The target is an Hpt domain-containing protein from Gammaproteobacteria.

Target sequence: MSVIDQEHAISLLGGHEVIYKKILQKFIDSVDAGSYSFTANDVNGDFDAVARIIHSVKGVSENVGAMKVKELAVVLDQQAKDHLTNDIISGIDGYNAAMAEACNEIRQILSL

Starting minibinder sequence: MSAAERQRAAVRGMKEAVSDGGDAFRVILEALGAPDELIDASQRRHVRLLKAEVARSVRRGDTLAQFQKGAEEIQRQFVDRVWRILQAQ

The predicted pose of the binder on its target:
């Protein structure tokens, strides 16, 4: 499985590569703005904000083709619904690694 | 897991996918720079179509995976439709 499944993502976007590139750029801009980042302190201090971040990543990850990020976000989202604070914290490093890998490939796709 | 349990789990997944699908669709339209009124109307219609697809899938006894293929086609068609509208402007 590639880090980014472009064919799947483009298909979901009506087959429009132009739309896909716009989605990828918006995703990178959001990552650079810190919109998808959270820490263990955030989980313990502002749980609702963390839950909103996870839910947003779950929604956007498939459209960019970041299927590993999507898989992790689905698990984290369920943990957030169940208020499993320690499980979320334990997953942060794996989430960050998957996100970094996805972003590296997206930057390559965009020639950044 | 019994057949009834598998069906109930699949239906739960379908309903969650409706909400998630509507949210994802809105993000797509925002990235396209669509006007707010078009985004709102299109998201509402997309969610209605997904809910209708849940009802059809339940009647057919679909798995979640079978539903998701239908949901993917709905998104593909609707993104294409909105794209064509924006290009005609």
């Amino acid at each position: 499985m590639s880090v980014i499944d472009q064919e799947h993502a483009i298909s979901l976007l009506g087959g429009h590569e132009v739309i896909y590139k716009k989605i990828l750029q918006k995703f990178i801009d959001s990552v650079d703005a810190g919109s998808y980042s959270f820490t263990a302190n955030d989980v313990n201090g502002d749980f609702d904000a963390v839950a909103r971040i996870i839910h947003s990543v779950k929604g956007v990850s498939e459209n960019v083709g970041a299927m590993k990020v999507k898989e992790l976000a689905v698990v984290l989202d369920q943990q957030a619904k169940d208020h499993l604070t320690n499980d979320i914290i334990s997953g942060i490093d794996g989430y960050n690694a998957a996100m970094a890998e996805a972003c590296n490939e997206i930057r390559q796709i965009l020639s950044l | 897991m019994s057949a009834a349990e598998r069906q109930r789990a699949a239906v739960r997944g379908m309903k969650e996918a409706v909400s998630d699908g509507g949210d994802a669709f809105r993000v797509i339209l925002e990235a396209l720079g669509a006007p707010d009124e078009l985004i709102d109307a299109s998201q509402r219609r997309h969610v209605r179509l997904l809910k209708a697809e849940v009802a059809r899938s339940v009647r057919r006894g679909d798995t979640l995976a079978q539903f998701q293929k239908g949901a993917e086609e709905i998104q593909r068609q609707f993104v294409d439709r909105v794209w064509r509208i924006l290009q005609a402007q």

Every structure and binding outcome here is computed by prediction, and none has been measured.

## Variant 1: positions 16, 24 and 75

If E16R, A24L and Q75F are applied to the binder, predicted binding drops sharply. In the starting design, E16 on helix 1 forms salt bridges with target K58 and K81, A24 grazes target G59 and N63, and Q75 on helix 3 hydrogen bonds to target N63 and the L12 backbone.

The variant cannot be placed reliably on the target, so its contacts are unknown. Arginine facing lysines, leucine in a tight spot and the loss of the glutamine amide are all plausible causes.

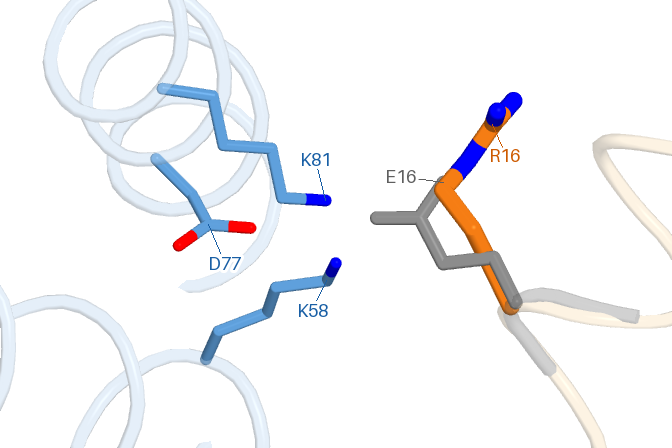
E16R laid onto the earlier design's pose, with the old side chain gray, the new one orange and target K58, D77 and K81 blue. The close-ups each come from a single predicted structure, whose polar contacts are dashed; a bond that most other predictions lack is treated as absent in the text.

## Variant 2: position 72

So here's the deal with the E72I variant: it is predicted to bind the target worse. E72, on helix 3, rests against target L12 and near target E62, so isoleucine might seem to suit the leucine while relieving charge repulsion. I72 does keep the L12 contact. Elsewhere, binder R76 gains a hydrogen bond to target S11, while binder Q75 loses its bond to target N63, which may contribute to the decline.

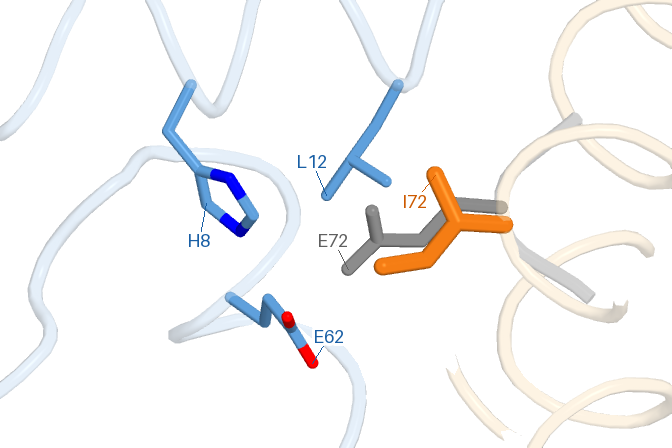
E72I beside target H8, L12 and E62.

## Variant 3: positions 16, 24 and 76

Introduced into the running best, E16W, A24D and R76Q produce a large loss in predicted binding, and no trustworthy bound arrangement emerges. Tryptophan cannot replace the salt bridges of E16, aspartate puts a charge close to target G59 and N63, and glutamine shortens the helix 3 side chain that lay against target G14. Any of these could be responsible.

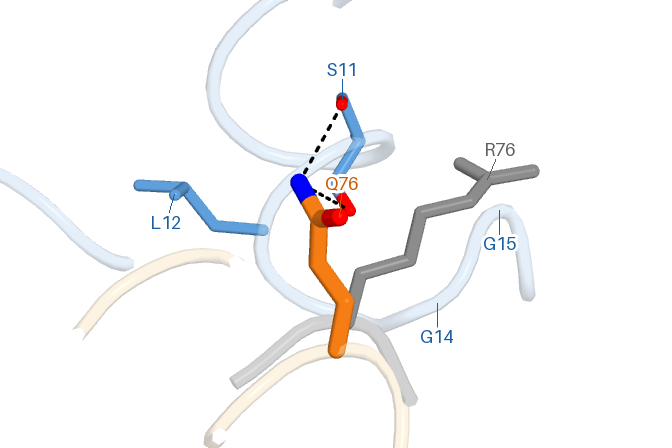
R76Q with target S11, L12, G14 and G15.

## Variant 4: position 72

Outcome of E72D: the modelled complex is about as stable as before. Aspartate still touches target L12 and still sits near the like charge of target E62. The position apparently tolerates a shorter side chain when the acid group stays.

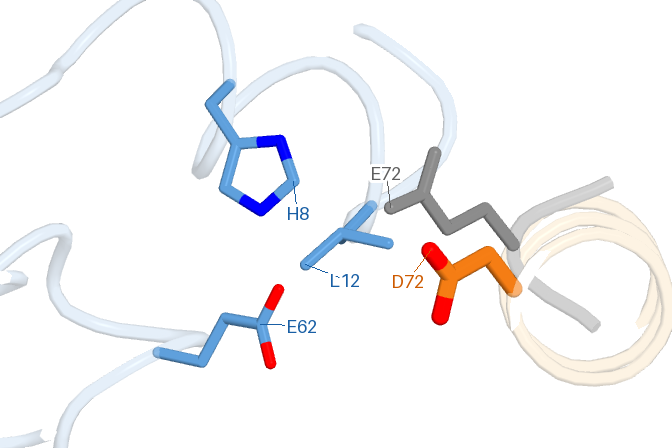
E72D beside target H8, L12 and E62.

## Variant 5: position 11

The V11I variant of the binder keeps its predicted affinity. This helix 1 position makes no lasting contact with the target as either valine or isoleucine. The hydrogen bond from binder R76 to target S11 shows up again, with no evident benefit.

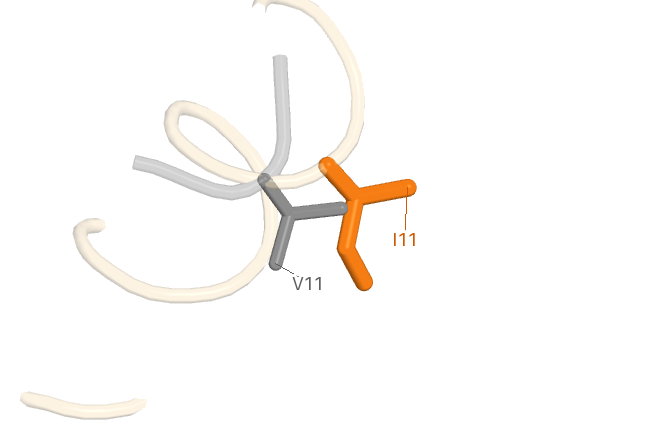
V11I, with no target residue close enough to draw.

## Variant 6: positions 41, 54 and 68

Honestly, the A41S, V54R and Q68R mutant looks like a wash in the prediction. Positions 41 and 54 are on helix 2 and position 68 is on helix 3. None engages the target before or after, which probably explains why the added positive charge matters so little. Binder R76 again picks up target S11.

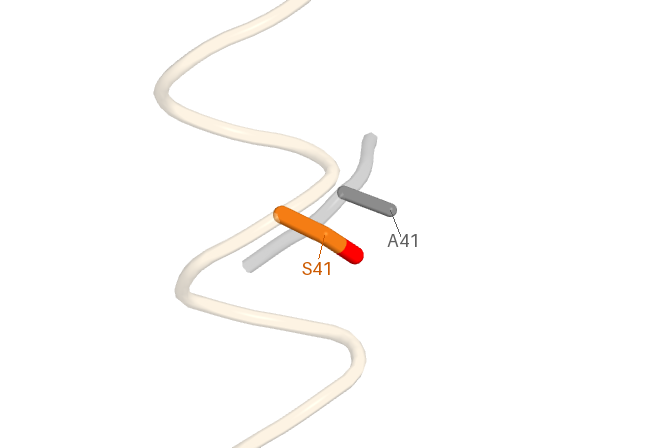
A41S, with no target residue within drawing range.

## Variant 7: position 74

If I74V is applied to the binder, binding is expected to stay flat. The mutation trims a carbon from a helix 3 side chain, and neither version has a persistent partner on the target. The bond between binder R76 and target S11 appears here too, so it seems a poor sign of progress by itself.

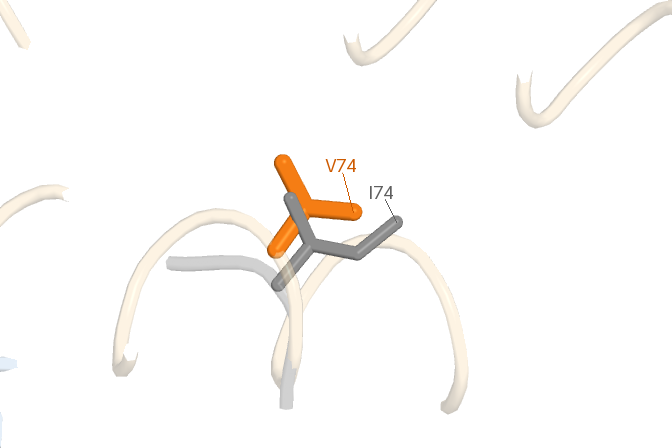
I74V, with no target residue near enough to show.

## Variant 8: position 76

So here's the deal with the R76K variant: its predicted binding is about the same. Arginine lies against target G14, whereas lysine leans on target S11 and L12 and hydrogen bonds to S11. Both are long, flexible and positive, and the exchange of contacts looks roughly even. The starting design is still the running best.

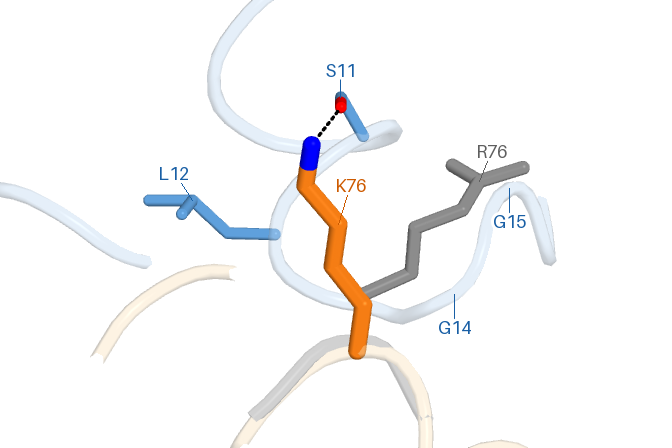
R76K with target S11, L12, G14 and G15.

## Variant 9: position 27

Introduced into the running best, V27S produces a gain in predicted binding. On helix 1, valine only brushes target I23 and V60, and serine makes similarly light contact with target V60 and N63. The clearer change is that target N63 switches partners, giving up binder Q75 and hydrogen bonding to the backbone of binder A24.

A smaller, polar side chain may let helix 1 settle more comfortably against that asparagine. V27S is carried forward.

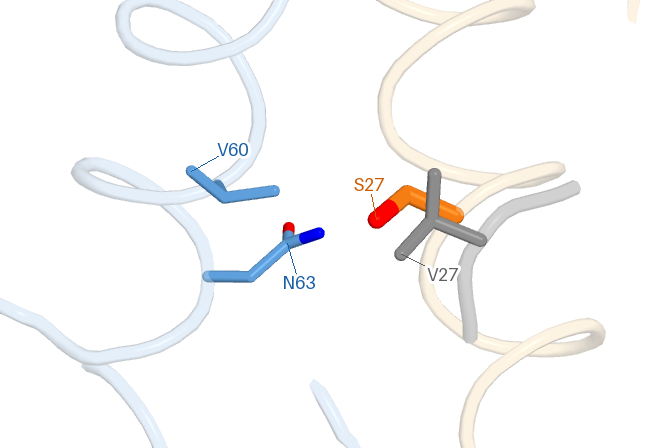
V27S near target V60 and N63.

## Variant 10: position 7

Outcome of Q7R: the predicted stability of the complex is essentially unchanged. This position lies early in helix 1, where neither glutamine nor arginine holds on to the target, so the new charge has no apparent partner. The mutation is not kept.

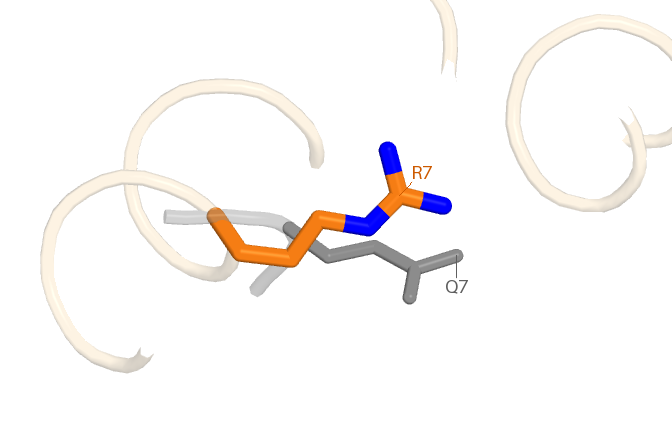
Q7R, with no target residue close enough to draw.

## Variant 11: position 75

The Q75E variant of the binder loses predicted affinity. Q75 hydrogen bonds to the backbone of target L12, while E75 merely skims target L12 and N63. The likely reason is that a glutamine amide can donate a hydrogen bond to a backbone carbonyl. A charged glutamate has nearly the same shape but can only accept.

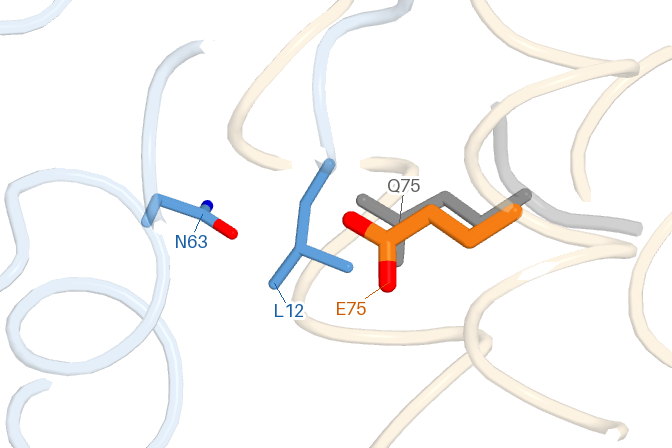
Q75E next to target L12 and N63.

## Variant 12: position 72

Honestly, the E72F mutant looks like a step backward for predicted binding. Phenylalanine keeps the contact with target L12 and adds target H8, so the contacts alone don't explain the loss. Like isoleucine, it removes the negative charge that the tolerated aspartate preserves.

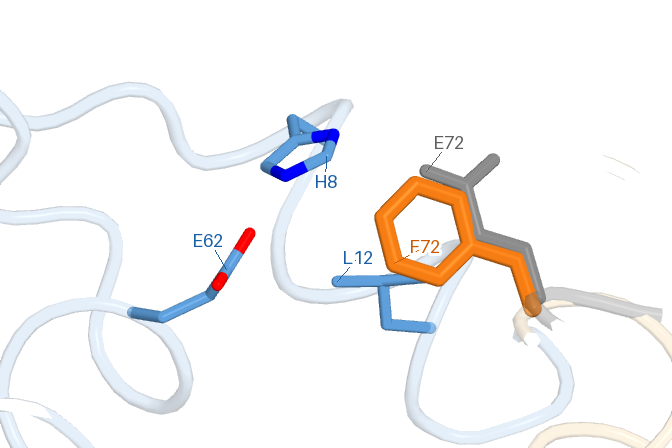
E72F beside target H8, L12 and E62.

## Variant 13: position 23

If D23E is applied to the binder, computed binding stays level. D23 on helix 1 hydrogen bonds to target H55, and the longer glutamate keeps that bond while also resting against the histidine. Either acid seems able to do the job, and the running best retains D23.

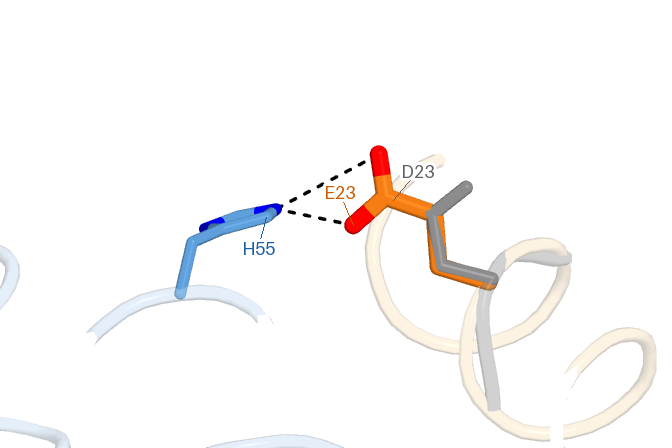
D23E next to target H55.

## Variant 14: positions 24, 40 and 83

So here's the deal with the A24G, D40N and W83Y variant: it is predicted to bind worse. G24 loses the backbone hydrogen bond to target N63, perhaps because glycine loosens the helix. On helix 3, W83 covers target H16, V18 and I19, and the smaller tyrosine lets go of V18. Position 40 on helix 2 stays out of the interface.

Binder L32 also loses touch with target K22, and binder R76 with target G14. The cost can't be pinned on any one mutation.

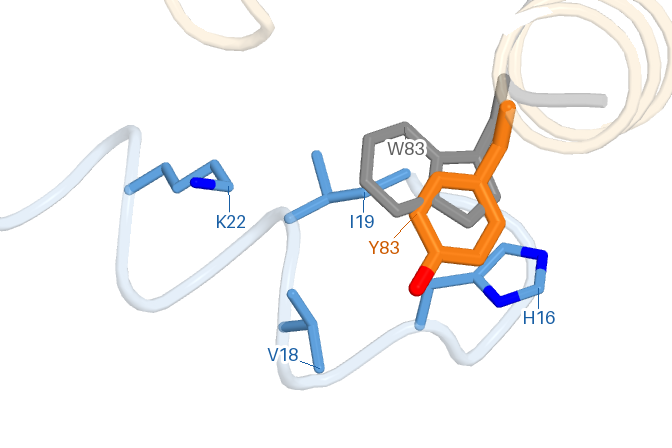
W83Y with target H16, V18, I19 and K22.

## Variant 15: positions 30, 56 and 78

Introduced into the running best, E30I, R56K and F78Q produce a gain in modelled binding. None of the original residues has a sustained contact with the target. Afterward, I30 on helix 1 just reaches target K26, while K56 on helix 2 and Q78 on helix 3 remain unengaged.

That is too little to explain the gain. An indirect effect on how the binder's helices sit together is possible, but no mutation is tested alone. All three are carried forward alongside V27S.

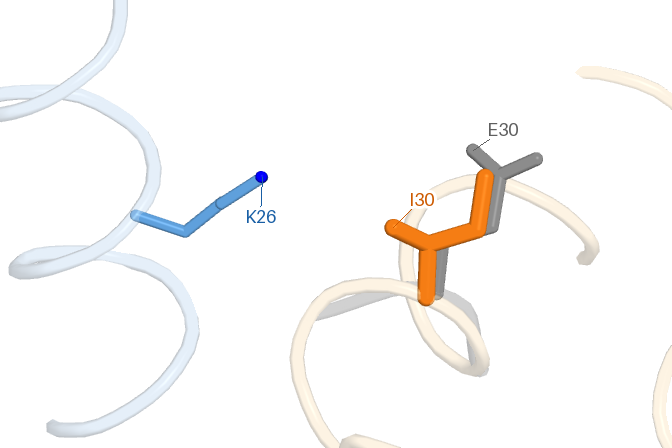
E30I near target K26.

## Variant 16: position 72

Outcome of E72Q: it destabilizes the predicted complex. Glutamine touches target L12 just as glutamate does, although binder R76 loses its own contact with that leucine. Because this mutation keeps the size and removes the charge, it is the best evidence that position 72 prefers an acid, even though no salt bridge to the target accounts for it.

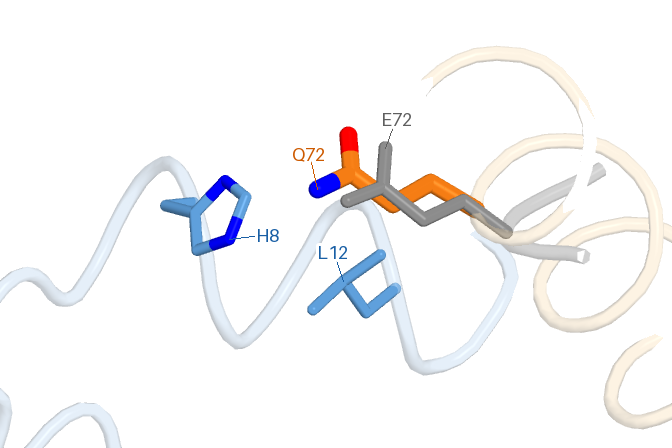
E72Q beside target H8 and L12.

## Variant 17: position 83

The W83L variant of the binder loses affinity in the prediction. In the running best, tryptophan spreads across target H16, V18, I19 and K22, whereas leucine reaches only H16 and I19. A new hydrogen bond from binder R76 to target S11 does not make up the difference. This patch seems to need the breadth of the indole ring as well as its hydrophobicity.

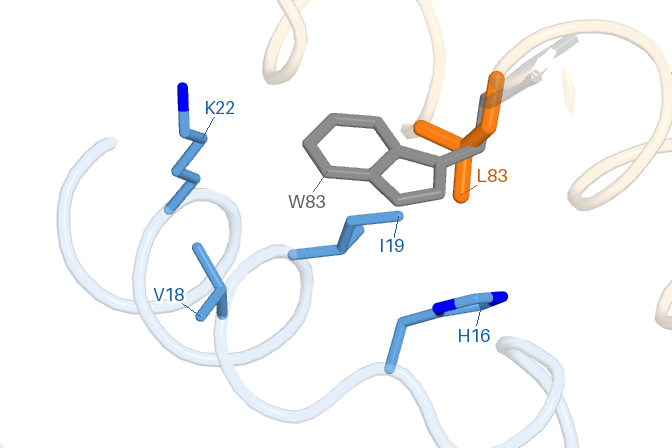
W83L with target H16, V18, I19 and K22.

## Variant 18: positions 31, 72 and 76

Honestly, the A31Q, E72I and R76H mutant looks like a big step backward in predicted binding. A31 on helix 1 fits against target I23 and K26, while glutamine reaches I23, V60 and N63 and hydrogen bonds to N63. I72 comes away from the target. H76 keeps target G14 and bonds to the S11 backbone, but loses L12.

Binder L32 gains target I23, yet binder I28 loses it. The salt bridge from binder D20 to target K58 also disappears, as does the bond from binder A24 to target N63. The bulkier residue 31 may be displacing helix 1, though E72I is already unfavorable alone in the starting design.

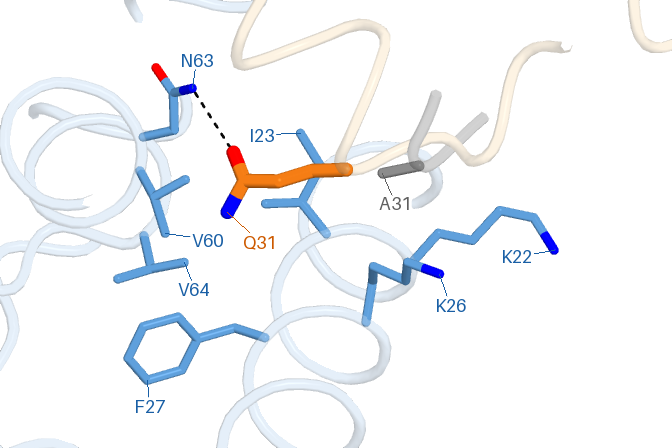
A31Q among target residues including I23, K26, V60 and N63.

## Variant 19: positions 20, 76 and 83

If D20A, R76H and W83Y are applied to the binder, predicted binding falls steeply. Alanine removes the helix 1 salt bridge to target K58. H76 again bonds to the target's S11 backbone and keeps G14 while losing L12, and Y83 gives up target V18 and K22.

Binder Q75 now leans on target L12, but binder A24 loses its bond to target N63, and binder A31 leaves target I23 and K26. Both contacting helices appear weakened, and the mutations' shares can't be separated.

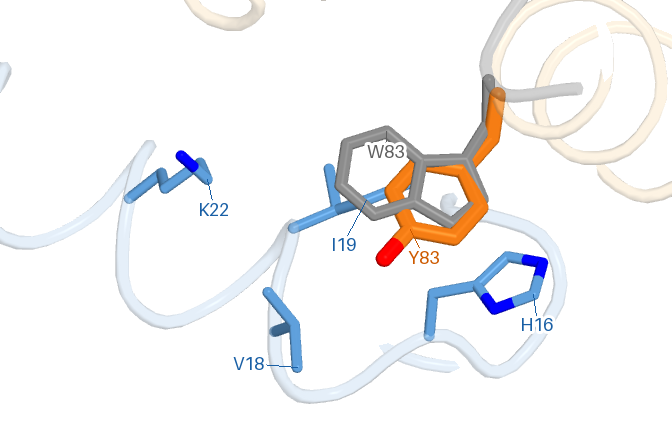
W83Y with target H16, V18, I19 and K22.

## What this target wants from a binder

The best design overall is variant 15, which carries V27S, E30I, R56K and F78Q. It is predicted to bind far better than the start, with a confidently modelled interface.

Final sequence: MSAAERQRAAVRGMKEAVSDGGDAFRSILIALGAPDELIDASQRRHVRLLKAEVAKSVRRGDTLAQFQKGAEEIQRQQVDRVWRILQAQ

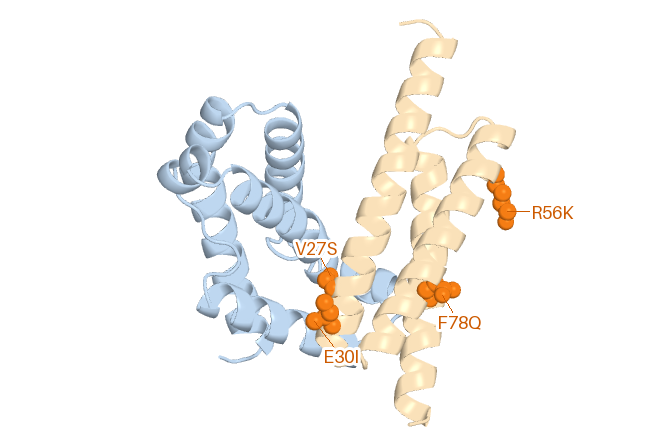
The final complex, with the target pale blue, the binder pale orange and the side chains that differ from the start as orange spheres.

On binder helix 1, the predictions favor an acid at 20 for target K58 and either acid at 23 for target H55. Small residues suit positions 24 and 27, where the A24 backbone and S27 both hydrogen bond to target N63 in the final model. I28, A31 and L32 supply nonpolar contact with target L13, I19, I23 and the nearby lysines, although none is mutated alone.

On helix 3, they favor an acid at 72, a hydrogen bond donor such as glutamine at 75, arginine or lysine at 76, and tryptophan at 83. V79 against target L13 and D80 bonded to target H16 complete that face, but are untested.

The predictions argue against removing the charge at 72, making 75 acidic or shrinking 83. Replacing D20 or A24 and enlarging A31 also look risky, on evidence from combined mutations only. The same goes for replacing E16, although its starting salt bridges are not part of the final interface. Mutations away from the target are mostly neutral, with variant 15 the exception, and an extra contact does not by itself mean better predicted binding.